Scientist: The target is a DUF4279 domain-containing protein from Deinococcus: MSTLSVKFVASGEFNVKDFTSIAGVSPTRCIEKGERFSNKIPRISEKNRWEYSLPRDSSDIDLDQQVARLTSVFTPNEKAIARFKEECDITYTVLCYFGKSKDSPMPSVFLTSETLSSLSRLRFDIDVDIIEN
The starting design is an 82-residue minibinder: NDERVEKAIKKFFEIQNSKEMKKALNKLTEEKREKFFEIFGKTYQSFERLNKSVGKLSLSILDKMIDNIWDRLSYELEQLLN

Predicted starting complex, target first:
């Protein structure tokens, strides 16, 4: 069974509360420098991280739709978000994990020009990993 | 430049060999142990390929690629250890 996970990550040397304020969006998870990434892995974060994850839906593998859903959360404040990246040591990444079962067809990566334009205005990079389950 | 990837590799082995990871490994079924080693093996290979490319990348791109390797490892281990 194929799955799709889509998450936004802001990472770097920035104040997480300041980012929350300018983005106008509450994070699903914040990890500050020196804090543990996960209760399952003994990894300590070397940067501040501000994360927003879409609810997982194992039946919804439309990458363009999910990335567009994610960017629409940030669009109301896109100018402030882009300016914040210029003023701070921060990166913006949309992380996408396609889980492919052995017998499934290889997933296709397709993004419309509208989605690509939204990513660009927000200054969001996109990383798509295909992971065989 | 190449120090950043080498630091990441050092931390990777510290995590792989940690008491917590050894405990997690010992709790896994035999099938999941094979997957555990596969995940760590692929992660090491990703760092090694990046290390061979260090001189061709800006520092900002290099840091981002290191972070992406870590995030993939975390994602895969969370799926396995749940």
């Amino acid at each position: 069974m194929s799955t799709l996970s889509v998450k936004f990550v802001a990472s770097g040397e920035f104040n997480v509360k300041d980012f929350t304020s300018i983005a106008g969006v509450s994070p699903t998870r914040c990890i500050e420098k020196g804090e543990r990434f996960s209760n399952k892995i003994p990894r300590i974060s070397e940067k501040n991280r501000w994360e927003y994850s879409l609810p997982r839906d194992s039946s919804d593998i439309d990458l363009d739709q999910q990335v567009a859903r994610l960017t629409s959360v940030f669009t109301p404040n896109e100018k402030a978000i882009a300016r914040f990246k210029e003023e701070c040591d921060i990166t913006y990444t949309v992380l996408c994990y396609f889980g492919k079962s052995k017998d499934s067809p290889m997933p296709s990566v397709f993004l419309t020009s509208e989605t690509l334009s939204s990513l660009s205005r927000l200054r969001f990079d996109i990383d798509v990993d295909i992971i065989e389950n | 430049n190449d120090e950043r990837v080498e630091k990441a590799i050092k931390k990777f082995f510290e995590i792989q060999n940690s008491k917590e990871m050894k405990k997690a490994l010992n709790k896994l079924t035999e099938e999941k142990r094979e997957k555990f080693f596969e995940i760590f093996g692929k992660t090491y290979q990703s760092f090694e390929r990046l290390n061979k490319s260090v001189g061709k990348l800006s520092l900002s791109i290099l840091d981002k690629m290191i972070d992406n390797i870590w995030d993939r490892l975390s994602y895969e281990l969370e799926q396995l250890l749940n």
Where do they meet?

Colleague: The binder's fourth helix lies across target strands bearing Arg49, Leu95, Tyr97 and Ile131. Its first, second and fourth helices touch a target loop containing Lys40, Ile41, Pro42 and Arg43. All structures and binding changes here are computed, not measured.

Scientist: What does mutating the binder's isoleucine 15 to valine do?

Colleague: It is predicted to be harmless, but no gain, so isoleucine stays. The shorter side chain in helix one still rests against the target's Ile41 and Pro42, though it no longer reaches Arg43.

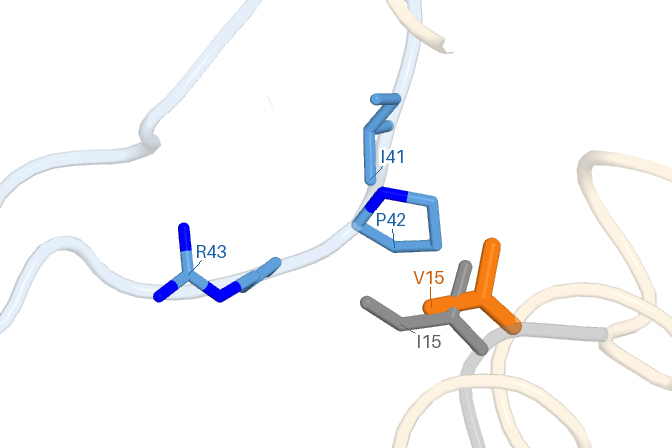
Isoleucine 15 to valine beside target Ile41, Pro42 and Arg43, with the old side chain gray, the new one orange and target residues blue. The close-ups each come from a single predicted structure, whose polar contacts are dashed; the text counts only contacts that most of the models share.

Scientist: And leucine 81 to glutamine?

Colleague: Computed binding goes up, making this the best design so far. Leucine, at the end of helix four, only packs against the target's Lys40, whereas glutamine hydrogen-bonds to it. A polar group probably suits this edge, although neighboring contacts also rearrange.

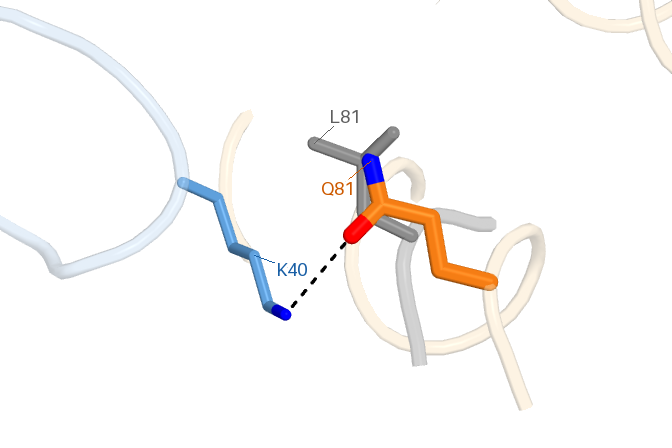
Leucine 81 to glutamine beside target Lys40.

Scientist: What about aspartate 67 to tryptophan, aspartate 71 to leucine and tyrosine 75 to serine together?

Colleague: Computed binding goes down sharply, and the variant has no reliable placement. Beforehand, along helix four, Asp67 pairs with the target's Arg43, Asp71 with its Lys7 and Arg49, and Tyr75 lies against its Ser5, Tyr97 and Ile131. Losing two charges and an aromatic ring plausibly costs too much, but the individual effects cannot be separated.

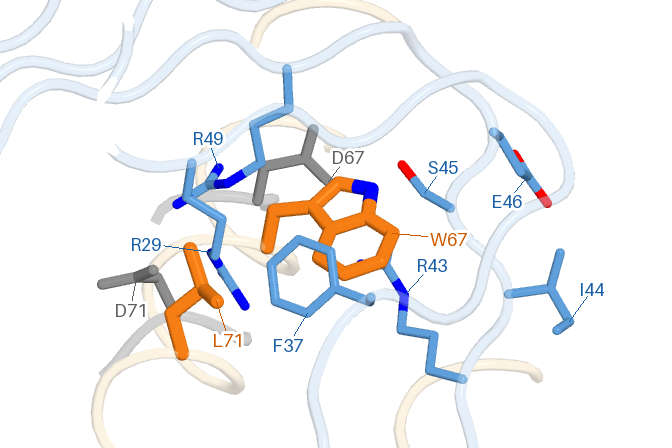
Aspartate 71 to leucine and aspartate 67 to tryptophan, laid onto the earlier pose near target Phe37, Arg43 and Arg49.

Scientist: Suppose we change serine 74 to proline, leucine 77 to phenylalanine and glutamate 78 to arginine?

Colleague: That is predicted to be very harmful, leaving the binding geometry uncertain. Ser74 normally hydrogen-bonds to the target's Ser38, while Leu77 grazes its Ile41 and Glu78 touches its Lys40. Proline could distort helix four, and arginine could repel the lysine, but neither is tested alone.

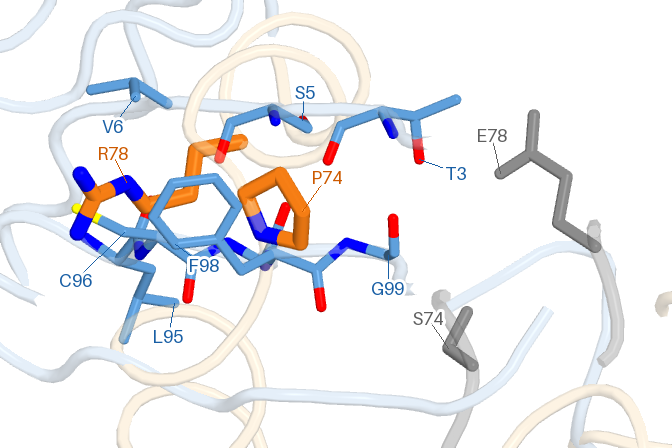
Glutamate 78 to arginine and serine 74 to proline, laid onto the earlier pose near target Ser5, Leu95 and Tyr97.

Scientist: How does aspartate 71 to proline fare?

Colleague: Computed binding goes down steeply, with no dependable arrangement of the pair. The aspartate's salt bridges to target Lys7 and Arg49 and its hydrogen bond to Tyr97 cannot be made by proline. Proline also lacks the backbone hydrogen a helix needs, so both charge and shape may be responsible.

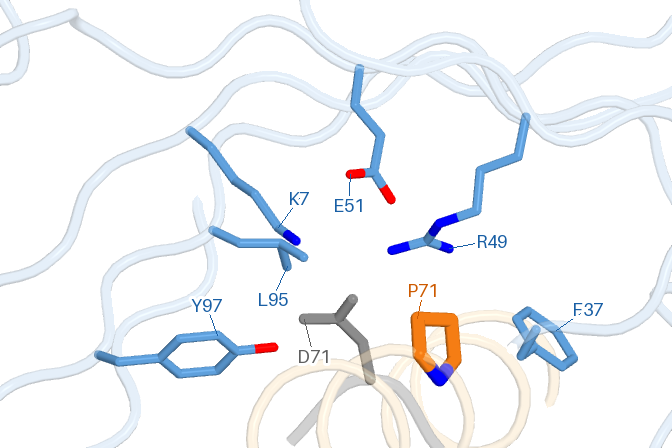
Aspartate 71 to proline among target Lys7, Arg49, Leu95 and Tyr97.

Scientist: And aspartate 67 to glutamate?

Colleague: This is predicted to be helpful, and it joins Gln81 in the best design so far. The hydrogen bond to target Ser11 remains, while the salt bridge moves from Arg43 to Arg49. The extra carbon may let the same charge reach a better-placed partner.

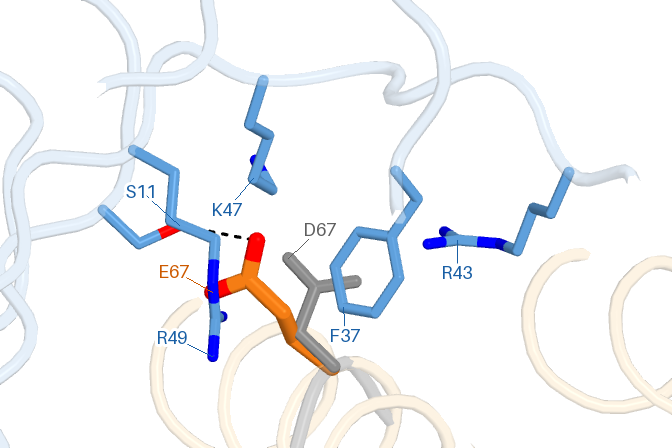
Aspartate 67 to glutamate near target Ser11, Arg43 and Arg49.

Scientist: What happens with serine 60 to lysine?

Colleague: Computed binding holds steady, so serine stays. Early in helix four, serine just brushes the target's Thr91. Lysine packs against it and hydrogen-bonds to the backbone of neighboring Ile90, but these peripheral contacts seem to add little.

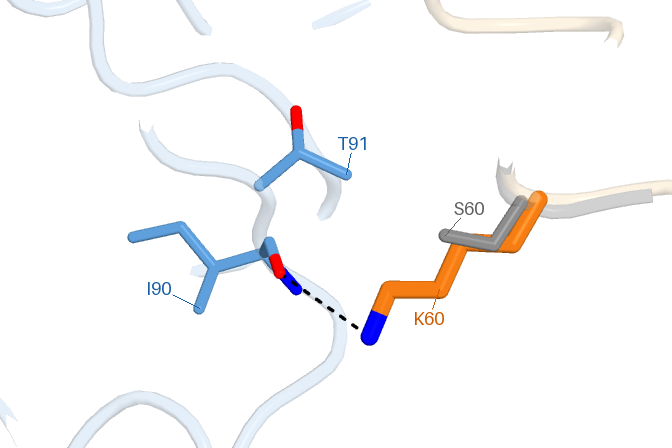
Serine 60 to lysine beside target Ile90 and Thr91.

Scientist: How about glutamate 20 to methionine, tryptophan 70 to phenylalanine and serine 74 to threonine?

Colleague: Computed binding goes up, and all three enter the best design so far. In helix two, Met20 gives up a salt bridge with target Arg36 and extends its packing from Pro42 to Lys40 and Ile41. Phe70 loses tryptophan's contacts with target Phe37 and Ile41, but still lies against Arg43 and adds a backbone hydrogen bond to it. Thr74 trades a hydrogen bond to target Ser38 for one to Arg43, and touches Ile41. Together they seem to fit the loop better, though no single mutation can take the credit.

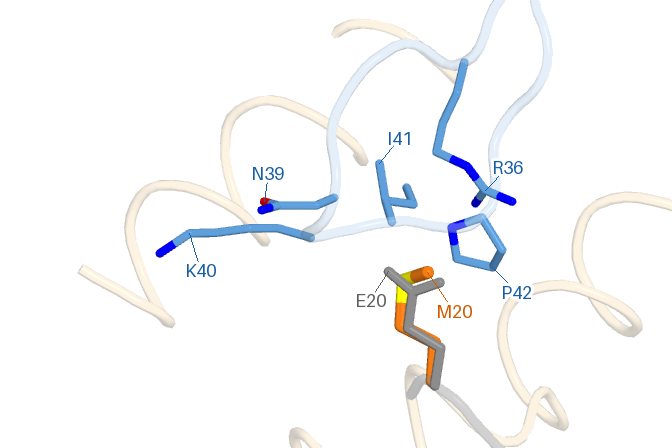
Glutamate 20 to methionine beside target Arg36, Lys40, Ile41 and Pro42.

Scientist: What if we combine isoleucine 15 to phenylalanine, lysine 27 to arginine and serine 60 to lysine?

Colleague: The combination is predicted to be strongly harmful. Positions 27 and 60 make no lasting target contact before or after. Phe15 keeps target Ile41 and Pro42 and reaches Arg43, while the binder's Phe70 stops packing on Arg43 and its Leu73 loses Ile41. The bulky ring may crowd the loop, but this variant does not isolate it.

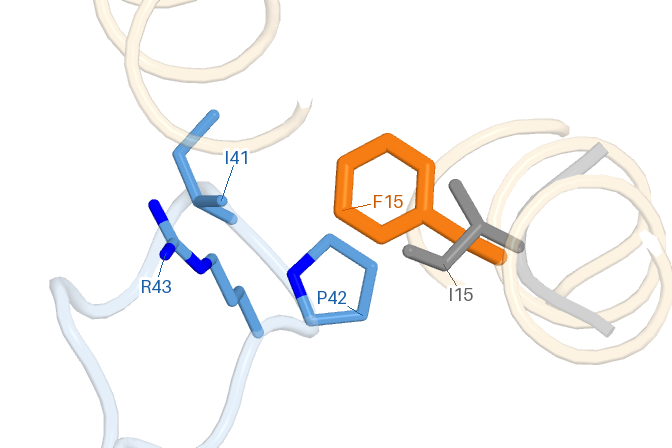
Isoleucine 15 to phenylalanine beside target Ile41, Pro42 and Arg43.

Scientist: And glutamate 76 to glutamine?

Colleague: Computed binding is essentially unchanged, and glutamate stays. Both side chains lean on the target's Ile131 from helix four, which suggests that this contact does not need the charge.

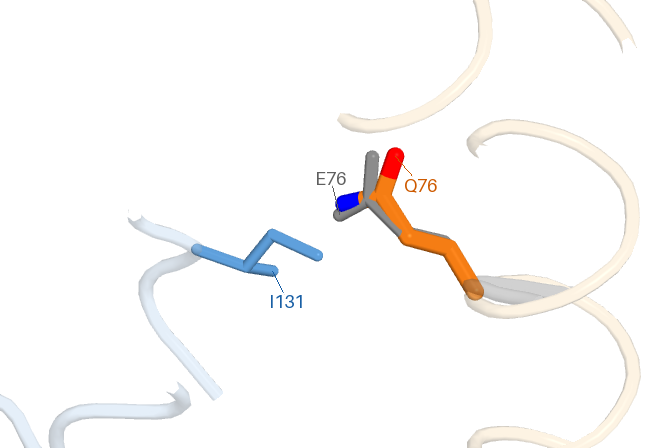
Glutamate 76 to glutamine beside target Ile131.

Scientist: What comes of glutamate 67 to alanine, aspartate 71 to asparagine and leucine 77 to glutamate?

Colleague: Computed binding goes down a long way, and the variant finds no convincing position. It removes both acids that pair with the target's Arg49, and puts a charge where leucine covers its Ile41. Either could hurt, and asparagine's resemblance to aspartate does not save the combination.

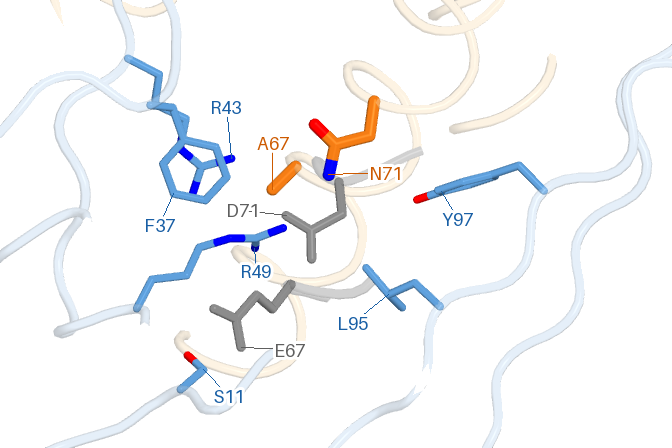
Aspartate 71 to asparagine and glutamate 67 to alanine near target Ser11, Arg43 and Arg49.

Scientist: Does glutamate 34 to alanine matter?

Colleague: It is predicted to be harmless, without benefit, and is not kept. Neither residue, in helix three, makes a persistent contact with the target.

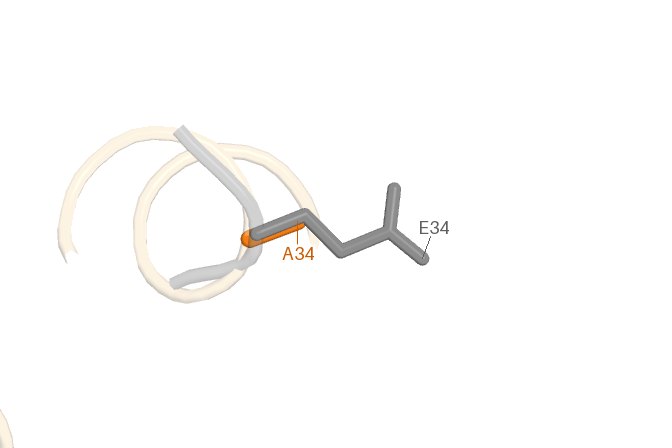
Glutamate 34 to alanine, with no target residue close enough to draw.

Scientist: And asparagine 82 to serine?

Colleague: Computed binding stays level, so asparagine remains. Serine loses the hydrogen bond to target Lys40, but a bond from the binder's probably mobile tip may be worth little.

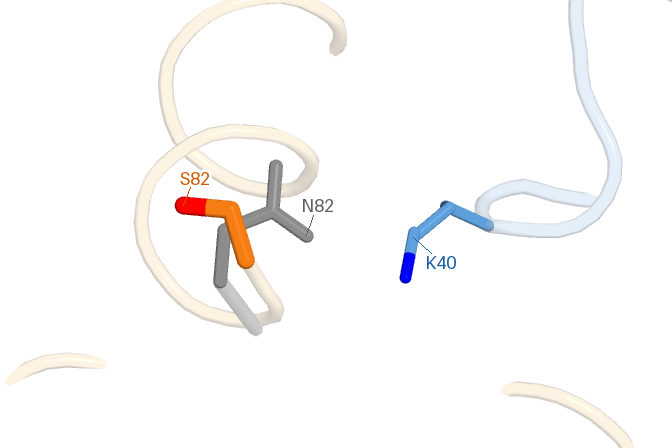
Asparagine 82 to serine near target Lys40.

Scientist: What about phenylalanine 70 to lysine?

Colleague: This mutation is predicted to be very harmful. Lysine forms a salt bridge with target Glu46, but the ring's packing against Arg43 disappears. The binder shifts, with its Ile15 leaving target Ile41 and Pro42, and its Met20 leaving Lys40. With tryptophan also workable here, an aromatic ring seems to seat the loop in a way one salt bridge cannot.

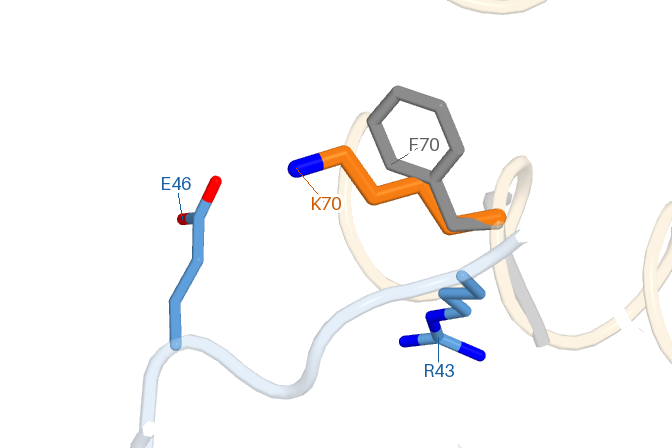
Phenylalanine 70 to lysine near target Arg43 and Glu46.

Scientist: How does serine 60 to lysine do alone on the present design?

Colleague: Again computed binding hardly moves, and serine stays. Serine has no stable contact here, and lysine only skims target Ile90 and Thr91. That suggests the earlier drop with Phe15 and Arg27 owes little to this lysine.

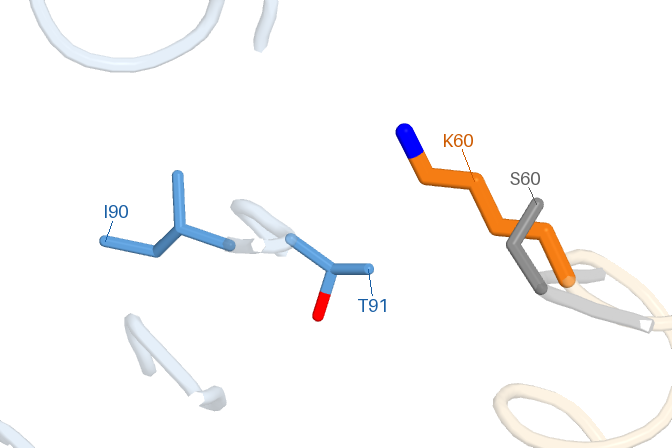
Serine 60 to lysine near target Ile90 and Thr91.

Scientist: And glutamine 79 to asparagine?

Colleague: It is predicted to be neutral and is not carried forward. The starting design's hydrogen bond from this helix-four position to target Arg56 is already gone, and neither amide holds a contact now.

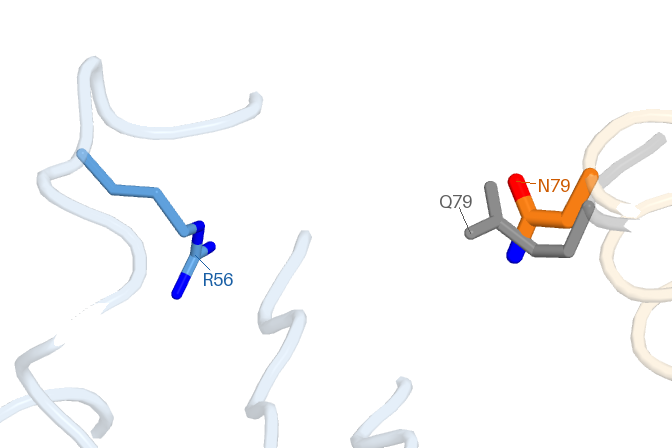
Glutamine 79 to asparagine near target Arg56.

Scientist: Which design comes out best overall?

Colleague: The one with Met20, Glu67, Phe70, Thr74 and Gln81. Its computed binding is far above the start's, and its interface is predicted with confidence. Its sequence is: NDERVEKAIKKFFEIQNSKMMKKALNKLTEEKREKFFEIFGKTYQSFERLNKSVGKLSLSILDKMIENIFDRLTYELEQLQN

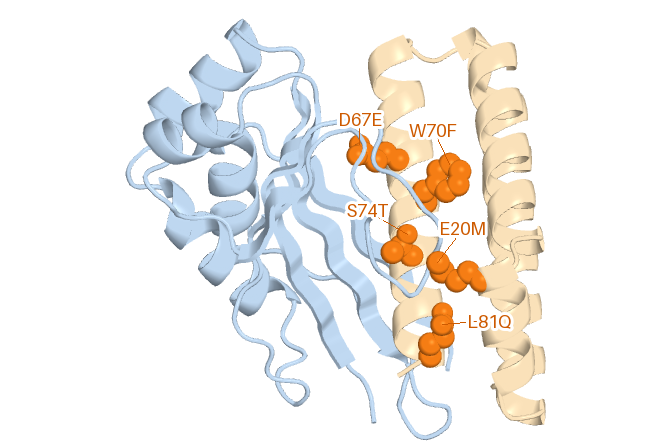
The final complex, with the target pale blue, the binder pale orange and side chains that differ from the start as orange spheres.

Scientist: So what does this target want from a binder?

Colleague: The predictions favor an unbroken fourth helix with acids at binder positions 67 and 71 facing the target's Arg49, and glutamate over aspartate at 67. They favor an aromatic ring at 70 against target Arg43, and glutamine at 81 beside target Lys40.

The target's Ile41 and Pro42 appear to suit moderately sized nonpolar groups, supplied by the binder's Ile15, Met20, Leu73 and Leu77, with Thr74 alongside. The binder's Tyr75 covers target Tyr97 and Ile131. Support for these individual choices is weaker, since most change only in combinations or not at all.

The predictions argue against proline within helix four, removing the two acids, and lysine at 70, and more tentatively against a bulky ring at 15. The single mutations at binder positions 34, 60, 76, 79 and 82 make little predicted difference.